Student: Which surface of the target does the binder cover? The target is an acyl carrier protein from Caudoviricetes.

Target sequence: MKLTGKQIRETKKYLADKLGFYLEDIKDGAHLNDDLGVDSLDAIEILMEIELRFNIKIEDEEAYKCITVLDVINLIELYNK

Starting minibinder sequence: SRDERVAAAEEDLREANRNLEVHQEPMRAMPDVIERIRREAAGKESEAETQKRIQEPRGKARDNLYNALAGVVAASDALDEARQ

Predicted starting complex, target first:
Amino acid sequence: MKLTGKQIRETKKYLADKLGFYLEDIKDGAHLNDDLGVDSLDAIEILMEIELRFNIKIEDEEAYKCITVLDVINLIELYNK
Amino acid sequence: SRDERVAAAEEDLREANRNLEVHQEPMRAMPDVIERIRREAAGKESEAETQKRIQEPRGKARDNLYNALAGVVAASDALDEARQ
Repeated sequence: MKLTGKQIRETKKYLADKLGFYLEDIKDGAHLNDDLGVDSLDAIEILMEIELRFNIKIEDEEAYKCITVLDVINLIELYNK
Repeated sequence: SRDERVAAAEEDLREANRNLEVHQEPMRAMPDVIERIRREAAGKESEAETQKRIQEPRGKARDNLYNALAGVVAASDALDEARQ
């Protein structure tokens, strides 16, 4: 199910706050590792936060495929009911 | 008072974040733990037995991290509610 604009904004704000960026820096095309500095622990924590807030369970294999912020949003939409 | 409830919720959130930090360290150390297990198991057991030995501490570390993160989310929500 598609995320609302509010849910997308809240997700981007979470990423900005966690990673030390301004909300405007969290563009759909931003690369999680290359642009935002997400390391392996960050990736695990981001996945867990999403699972908690959306009450979903995302397979690690699918989460590993995310390269950009938009990939994260699309992954949430895939599991969101 | 409302101010006292907000201050208490703020302290709860700080404590939840400190607890999260405690449980981040075993995750950061996990690659070294796994390498040690593989080195000790080499030539002494099946791959299935080695995977079982890896999965136990890794699963525990991940469960602890998940529970700590859930604590932060709950404390954050409680703070938002107190500020209403």

Tutor: It covers a helical patch where the target's Leu41, Met48 and Leu52 lie among acidic residues, including Glu45, Glu49 and Asp60. Both binder helices contribute. All structures and binding outcomes here are predictions from modeled interfaces, not measurements.

Student: The binder's Leu65, on helix 2, rests against the target's Met48. What does the mutation p.Leu65Tyr do?

Tutor: It scores far below the starting design, with no reliable bound model. The ring may be too bulky for this spot.

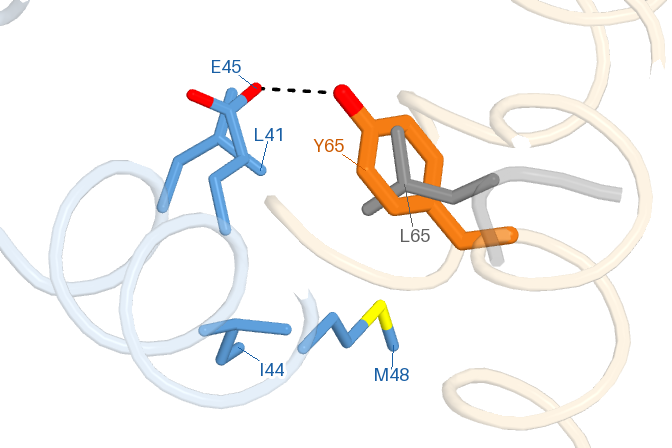
Close-up of p.Leu65Tyr near Leu41, Ile44, Glu45 and Met48, with the old side chain gray, the new one orange and target residues blue. The close-ups each come from a single predicted structure, whose polar contacts are dashed; the text counts only contacts that most of the models share.

Student: What about p.Gln24Met + p.Arg62Lys? Gln24, on helix 1, touches the target's Leu41 and hydrogen-bonds to Glu45. Arg62, on helix 2, forms a salt bridge with its Asp60.

Tutor: The pair is predicted to be very damaging, leaving the pose uncertain. Methionine cannot donate that hydrogen bond and lysine has a shorter reach, but either could be responsible.

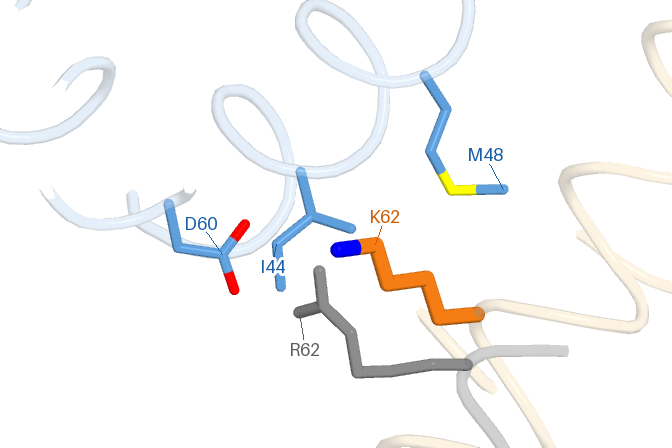
The p.Arg62Lys mutation near Ile44, Met48 and Asp60.

Student: And p.Leu65Phe, again beside the target's Met48?

Tutor: It is expected to hurt badly, and gives no dependable pose. Phenylalanine lacks tyrosine's hydroxyl, so ring shape is the likelier problem.

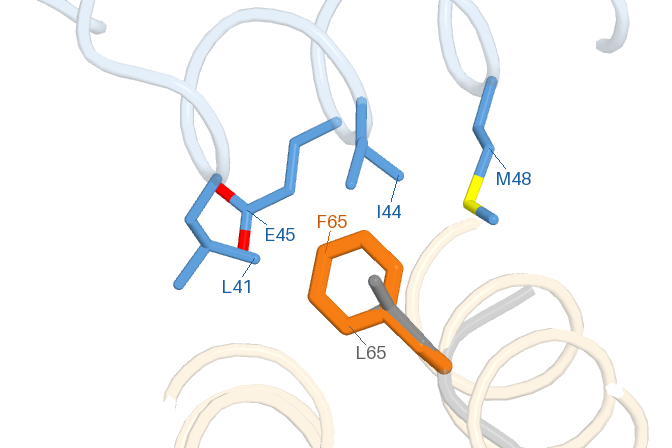
The p.Leu65Phe candidate overlaid on the earlier pose, near Leu41, Ile44, Glu45 and Met48.

Student: How does p.Leu69Phe + p.Asp77Phe fare? On helix 2, Leu69 nestles among the target's Glu45, Met48, Glu49 and Leu52, while Asp77 only grazes its Arg53.

Tutor: It scores far below the start, with no convincing complex. A ring might crowd the central position 69, though the effects cannot be separated.

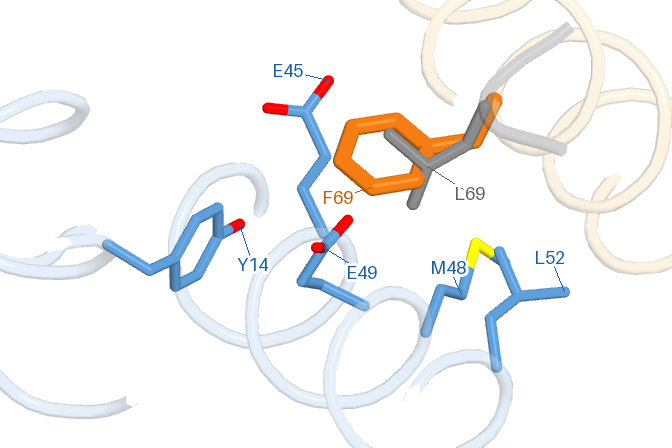
The p.Leu69Phe mutation near Glu45, Met48, Glu49 and Leu52.

Student: What if p.Gln24Phe replaces the glutamine that meets the target's Leu41 and Glu45?

Tutor: That is predicted to be highly damaging, and the binder's placement becomes unclear. A large nonpolar ring probably sits poorly beside the charged Glu45.

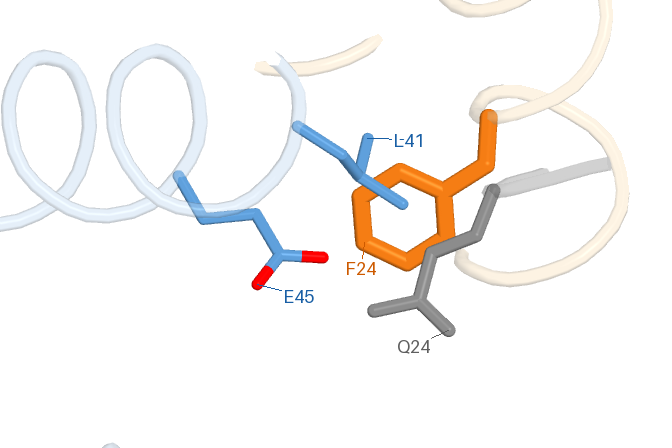
The p.Gln24Phe mutation beside Leu41 and Glu45.

Student: Consider p.Leu65Asn + p.Ala70Ile. Leu65 contacts the target's Met48, and Ala70, also on helix 2, its Leu52.

Tutor: Together they are expected to hurt greatly, with no trustworthy pose. Asparagine may give up hydrophobic packing, isoleucine may need too much room, or both.

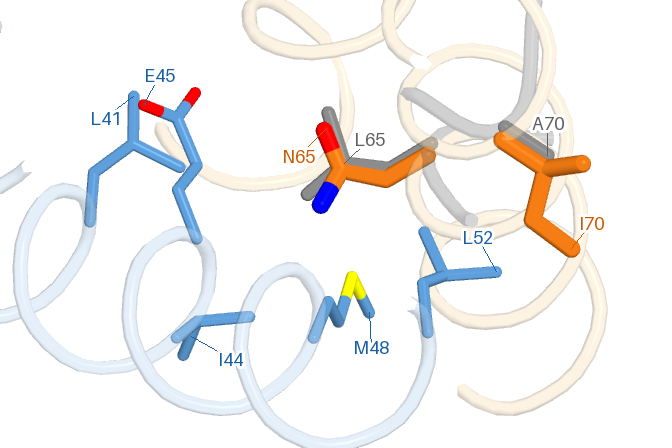
The p.Leu65Asn + p.Ala70Ile candidate overlaid on the earlier pose, near Met48 and Leu52.

Student: Tyr66, on helix 2, lies against the target's Met48 and Leu52. What happens with p.Tyr66Ser?

Tutor: The candidate scores far below the start and lacks a credible pose. Serine is presumably too short to cover those hydrophobic side chains.

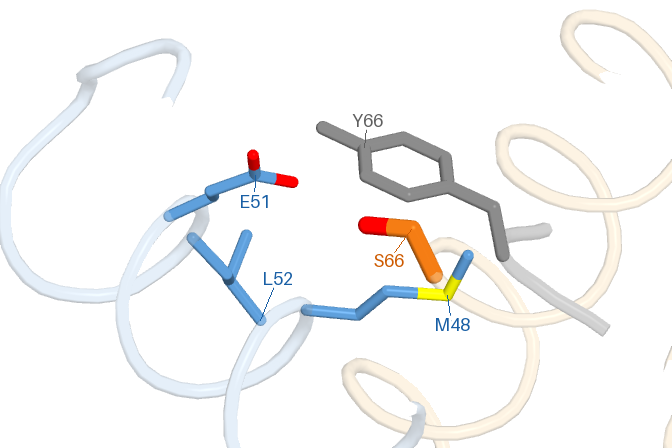
The p.Tyr66Ser mutation near Met48, Glu51 and Leu52.

Student: And p.Gln24Tyr + p.Leu69Arg? Gln24 meets the target's Leu41 and Glu45, and Leu69 spans the stretch from Glu45 to Leu52.

Tutor: The combination is predicted to be severely damaging, with no settled pose. Arginine might suit the glutamates, but it would put charge against Met48 and Leu52. The ring at 24 is also suspect.

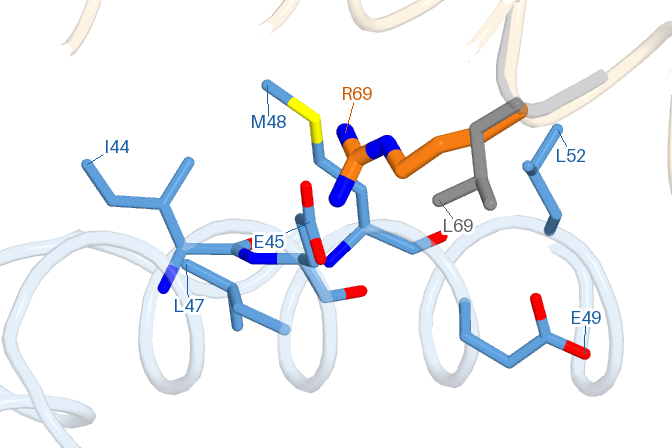
The p.Leu69Arg mutation overlaid on the earlier pose, near Glu45, Met48, Glu49 and Leu52.

Student: What of p.Arg28Ser + p.Val73Thr? Arg28, on helix 1, leans on the target's Leu41. Val73, on helix 2, brushes its Glu49, Leu52 and Arg53.

Tutor: This is expected to hurt heavily, and no reliable complex emerges. Both mutations reduce nonpolar surface, which may matter, but neither is isolated.

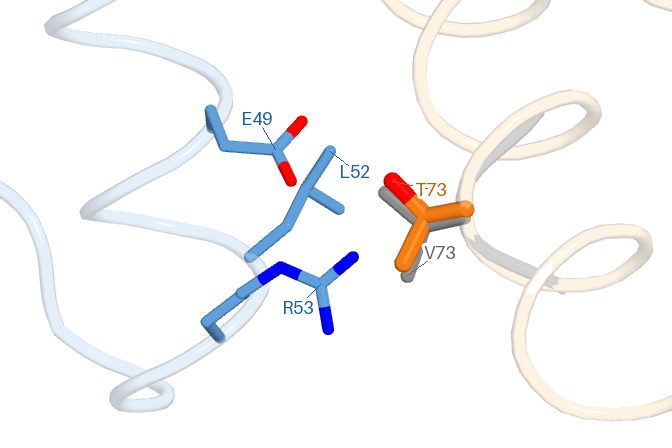
The p.Val73Thr mutation overlaid on the earlier pose, near Glu49, Leu52 and Arg53.

Student: How about p.Leu69Ile + p.Val73Lys? Both old residues reach the target's Glu49 and Leu52, Val73 only faintly.

Tutor: The pair is predicted to be tolerated, scoring about level, so the start remains the working design. Ile69 keeps the target's Glu45, Met48 and Glu49 but loses Leu52, while Lys73 packs against Leu52 and Arg53. One may compensate for the other.

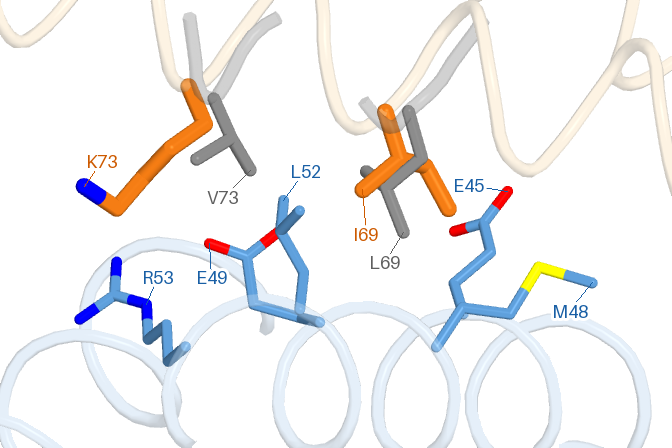
The p.Leu69Ile + p.Val73Lys mutations near Glu45, Met48, Glu49, Leu52 and Arg53.

Student: Take p.Arg62Ala + p.Ala70Arg. Arg62 pairs with the target's Asp60, and Ala70 touches its Leu52.

Tutor: It scores far below the working design, with no dependable pose. Alanine cannot make the salt bridge, and arginine may crowd Leu52. Either could explain it.

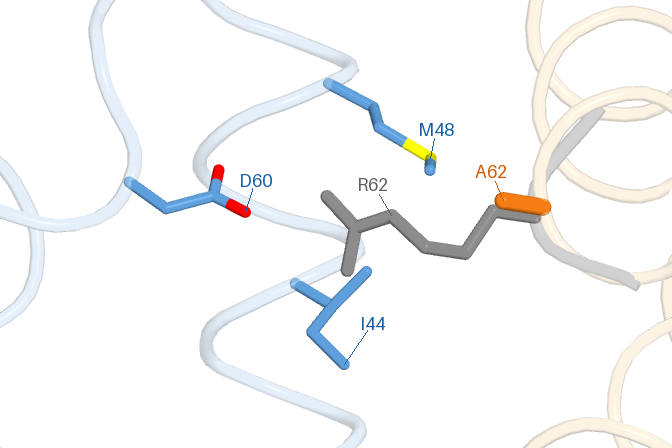
The p.Arg62Ala mutation overlaid on the earlier pose, near Ile44, Met48 and Asp60.

Student: And p.Tyr66Lys + p.Val73Ile? Tyr66 covers the target's Met48 and Leu52, and Val73 skims its Glu49, Leu52 and Arg53.

Tutor: This candidate scores above the working design and replaces it. Lys66 keeps the Met48 and Leu52 contacts, plausibly through its long carbon chain, and adds a salt bridge to the target's Glu51. The larger Ile73 now packs against Glu49, Leu52 and Arg53. Either could supply the gain.

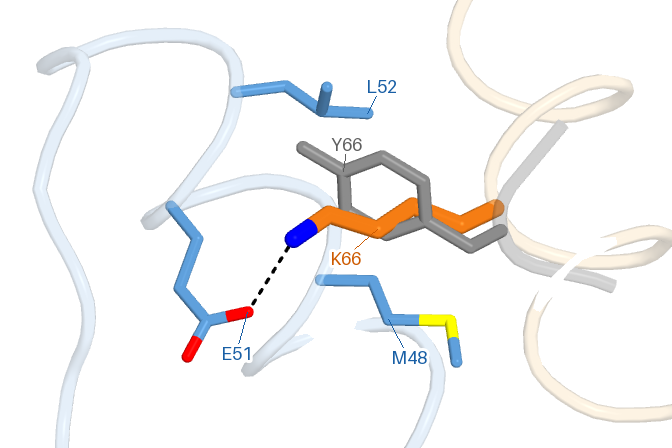
The p.Tyr66Lys mutation near Met48, Glu51 and Leu52.

Student: On that background, what does p.Asp77Leu do? Asp77 hardly reaches the target's Arg53.

Tutor: It is predicted to be very damaging, leaving no convincing pose. So faint a contact does not explain that, although losing a negative charge near Arg53 might contribute.

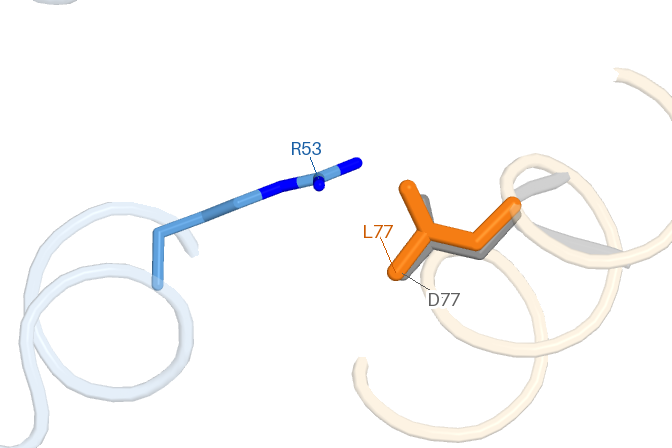
The p.Asp77Leu candidate overlaid on the earlier pose, near Arg53.

Student: What about p.Lys66Trp + p.Asp77Trp? Lys66 meets the target's Met48, Leu52 and Glu51, and Asp77 grazes its Arg53.

Tutor: They are expected to hurt badly, and the pose is unresolved. Tryptophan at 66 cannot keep the salt bridge, but replacing Asp77 may be enough, given the leucine result.

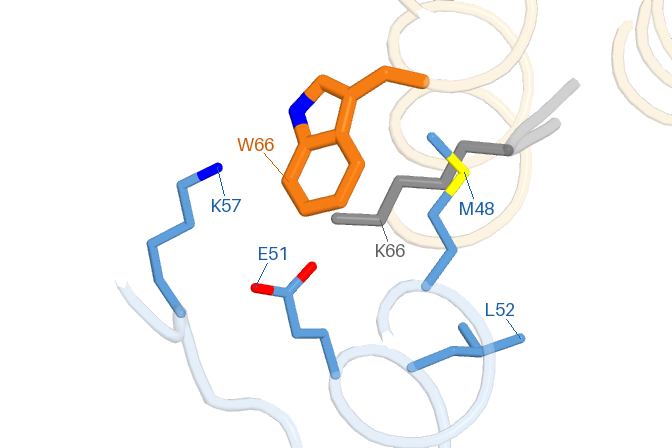
The p.Lys66Trp mutation near Met48, Glu51, Leu52 and Lys57.

Student: Arg28 rests on the target's Leu41. How does p.Arg28Phe compare?

Tutor: It scores below the working design. Phe28 still touches Leu41, but the binder's Gln24 loses its packing against Glu45. The ring may shift helix 1.

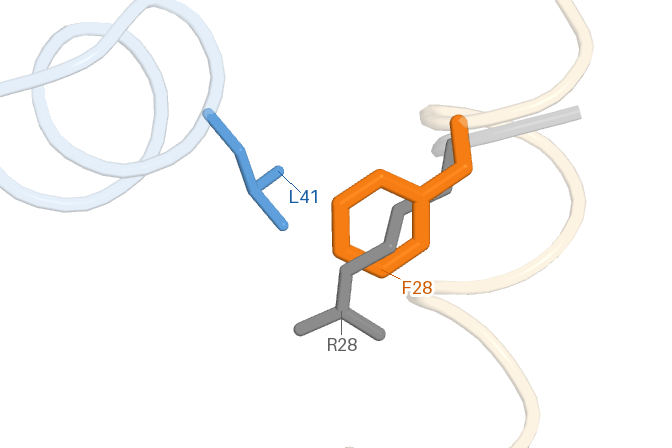
The p.Arg28Phe mutation beside Leu41.

Student: And p.Gln24Glu, where glutamine touches the target's Leu41 and hydrogen-bonds to its Glu45?

Tutor: It is predicted to be advantageous, and joins Lys66 and Ile73 in the working design. Glu24, similar in shape, still packs against both residues. Yet the hydrogen bond is gone and like charges now sit close, so the contacts do not account for the gain.

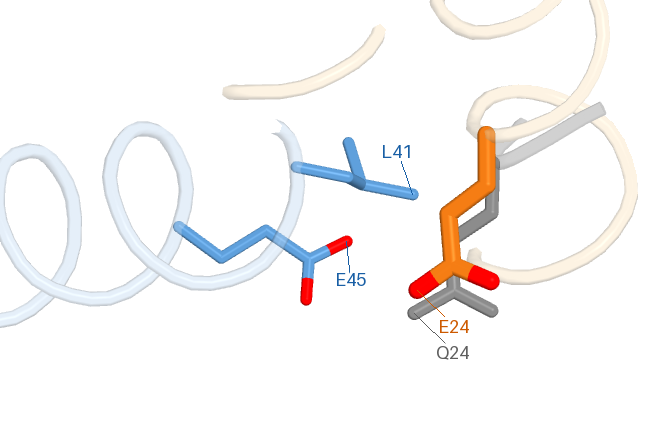
The p.Gln24Glu mutation beside Leu41 and Glu45.

Student: Ala70 sits against the target's Leu52. What does p.Ala70Val do?

Tutor: It scores far below the working design. Val70 still contacts Leu52, but the binder's Lys66 loses its salt bridge to Glu51. The branched side chain may wedge the helices apart.

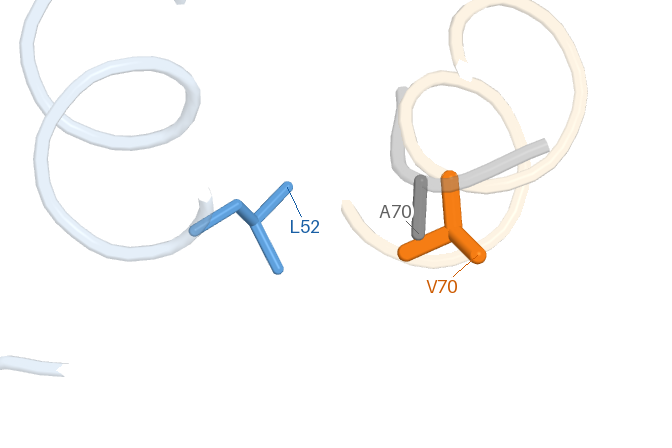
The p.Ala70Val mutation beside Leu52.

Student: What if p.Lys66Tyr restores tyrosine, where lysine meets the target's Met48, Leu52 and Glu51?

Tutor: It is predicted to be tolerated, with no clear change, so Lys66 stays. Tyr66 covers Met48 and Leu52 without the salt bridge. This suggests that coverage matters more than charge here, and that Ile73 may have supplied much of the earlier gain.

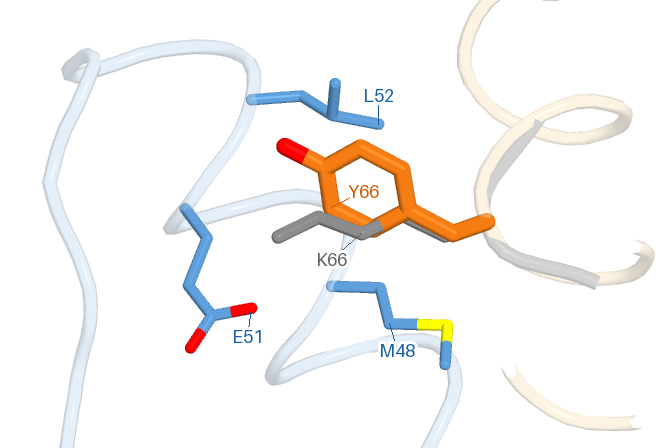
The p.Lys66Tyr mutation near Met48, Glu51 and Leu52.

Student: And p.Leu65Lys, at the leucine touching the target's Met48?

Tutor: It is expected to hurt severely, with no reliable pose. Along with the aromatic candidates, this suggests a snug site that suits leucine's shape and lack of charge.

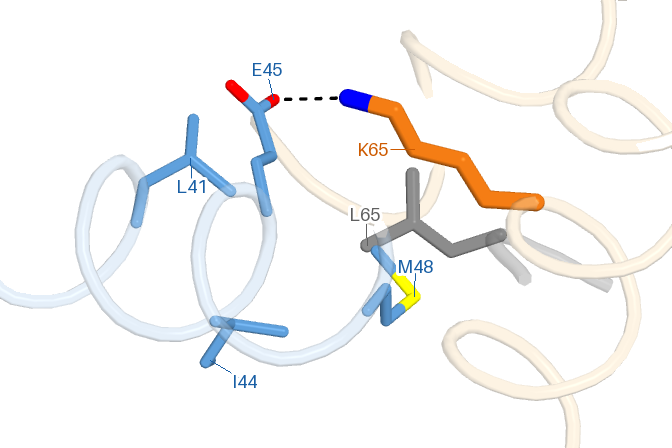
The p.Leu65Lys mutation near Leu41, Ile44, Glu45 and Met48.

Student: Which design comes out best overall?

Tutor: The one carrying p.Gln24Glu + p.Tyr66Lys + p.Val73Ile. It scores far above the start, and its interface is predicted with confidence.

Final sequence: SRDERVAAAEEDLREANRNLEVHEEPMRAMPDVIERIRREAAGKESEAETQKRIQEPRGKARDNLKNALAGVIAASDALDEARQ

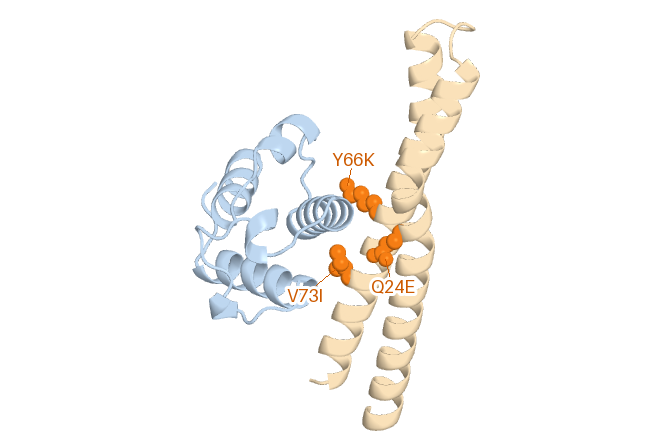
The final complex, with the target pale blue, the binder pale orange and side chains that differ from the start as orange spheres.

Student: So what does this target want from a binder?

Tutor: The predictions favor close hydrophobic packing over the target's Met48 and Leu52. On the binder, that means leucine at 65, an aliphatic residue at 69, a long side chain such as lysine or tyrosine at 66, and a small alanine at 70. Isoleucine at 73 appears useful, though it is never changed alone.

Around that core, the favored design has Glu24, Met27 and Arg28 against the target's Leu41, and Arg62 paired with its Asp60. The importance of Met27 is untested, and Arg62 is only altered in pairs.

The predictions argue against rings at 24, 28 and 65, lysine at 65, serine at 66, extra bulk at 70, and hydrophobic replacements for Asp77, however marginal its contact looks.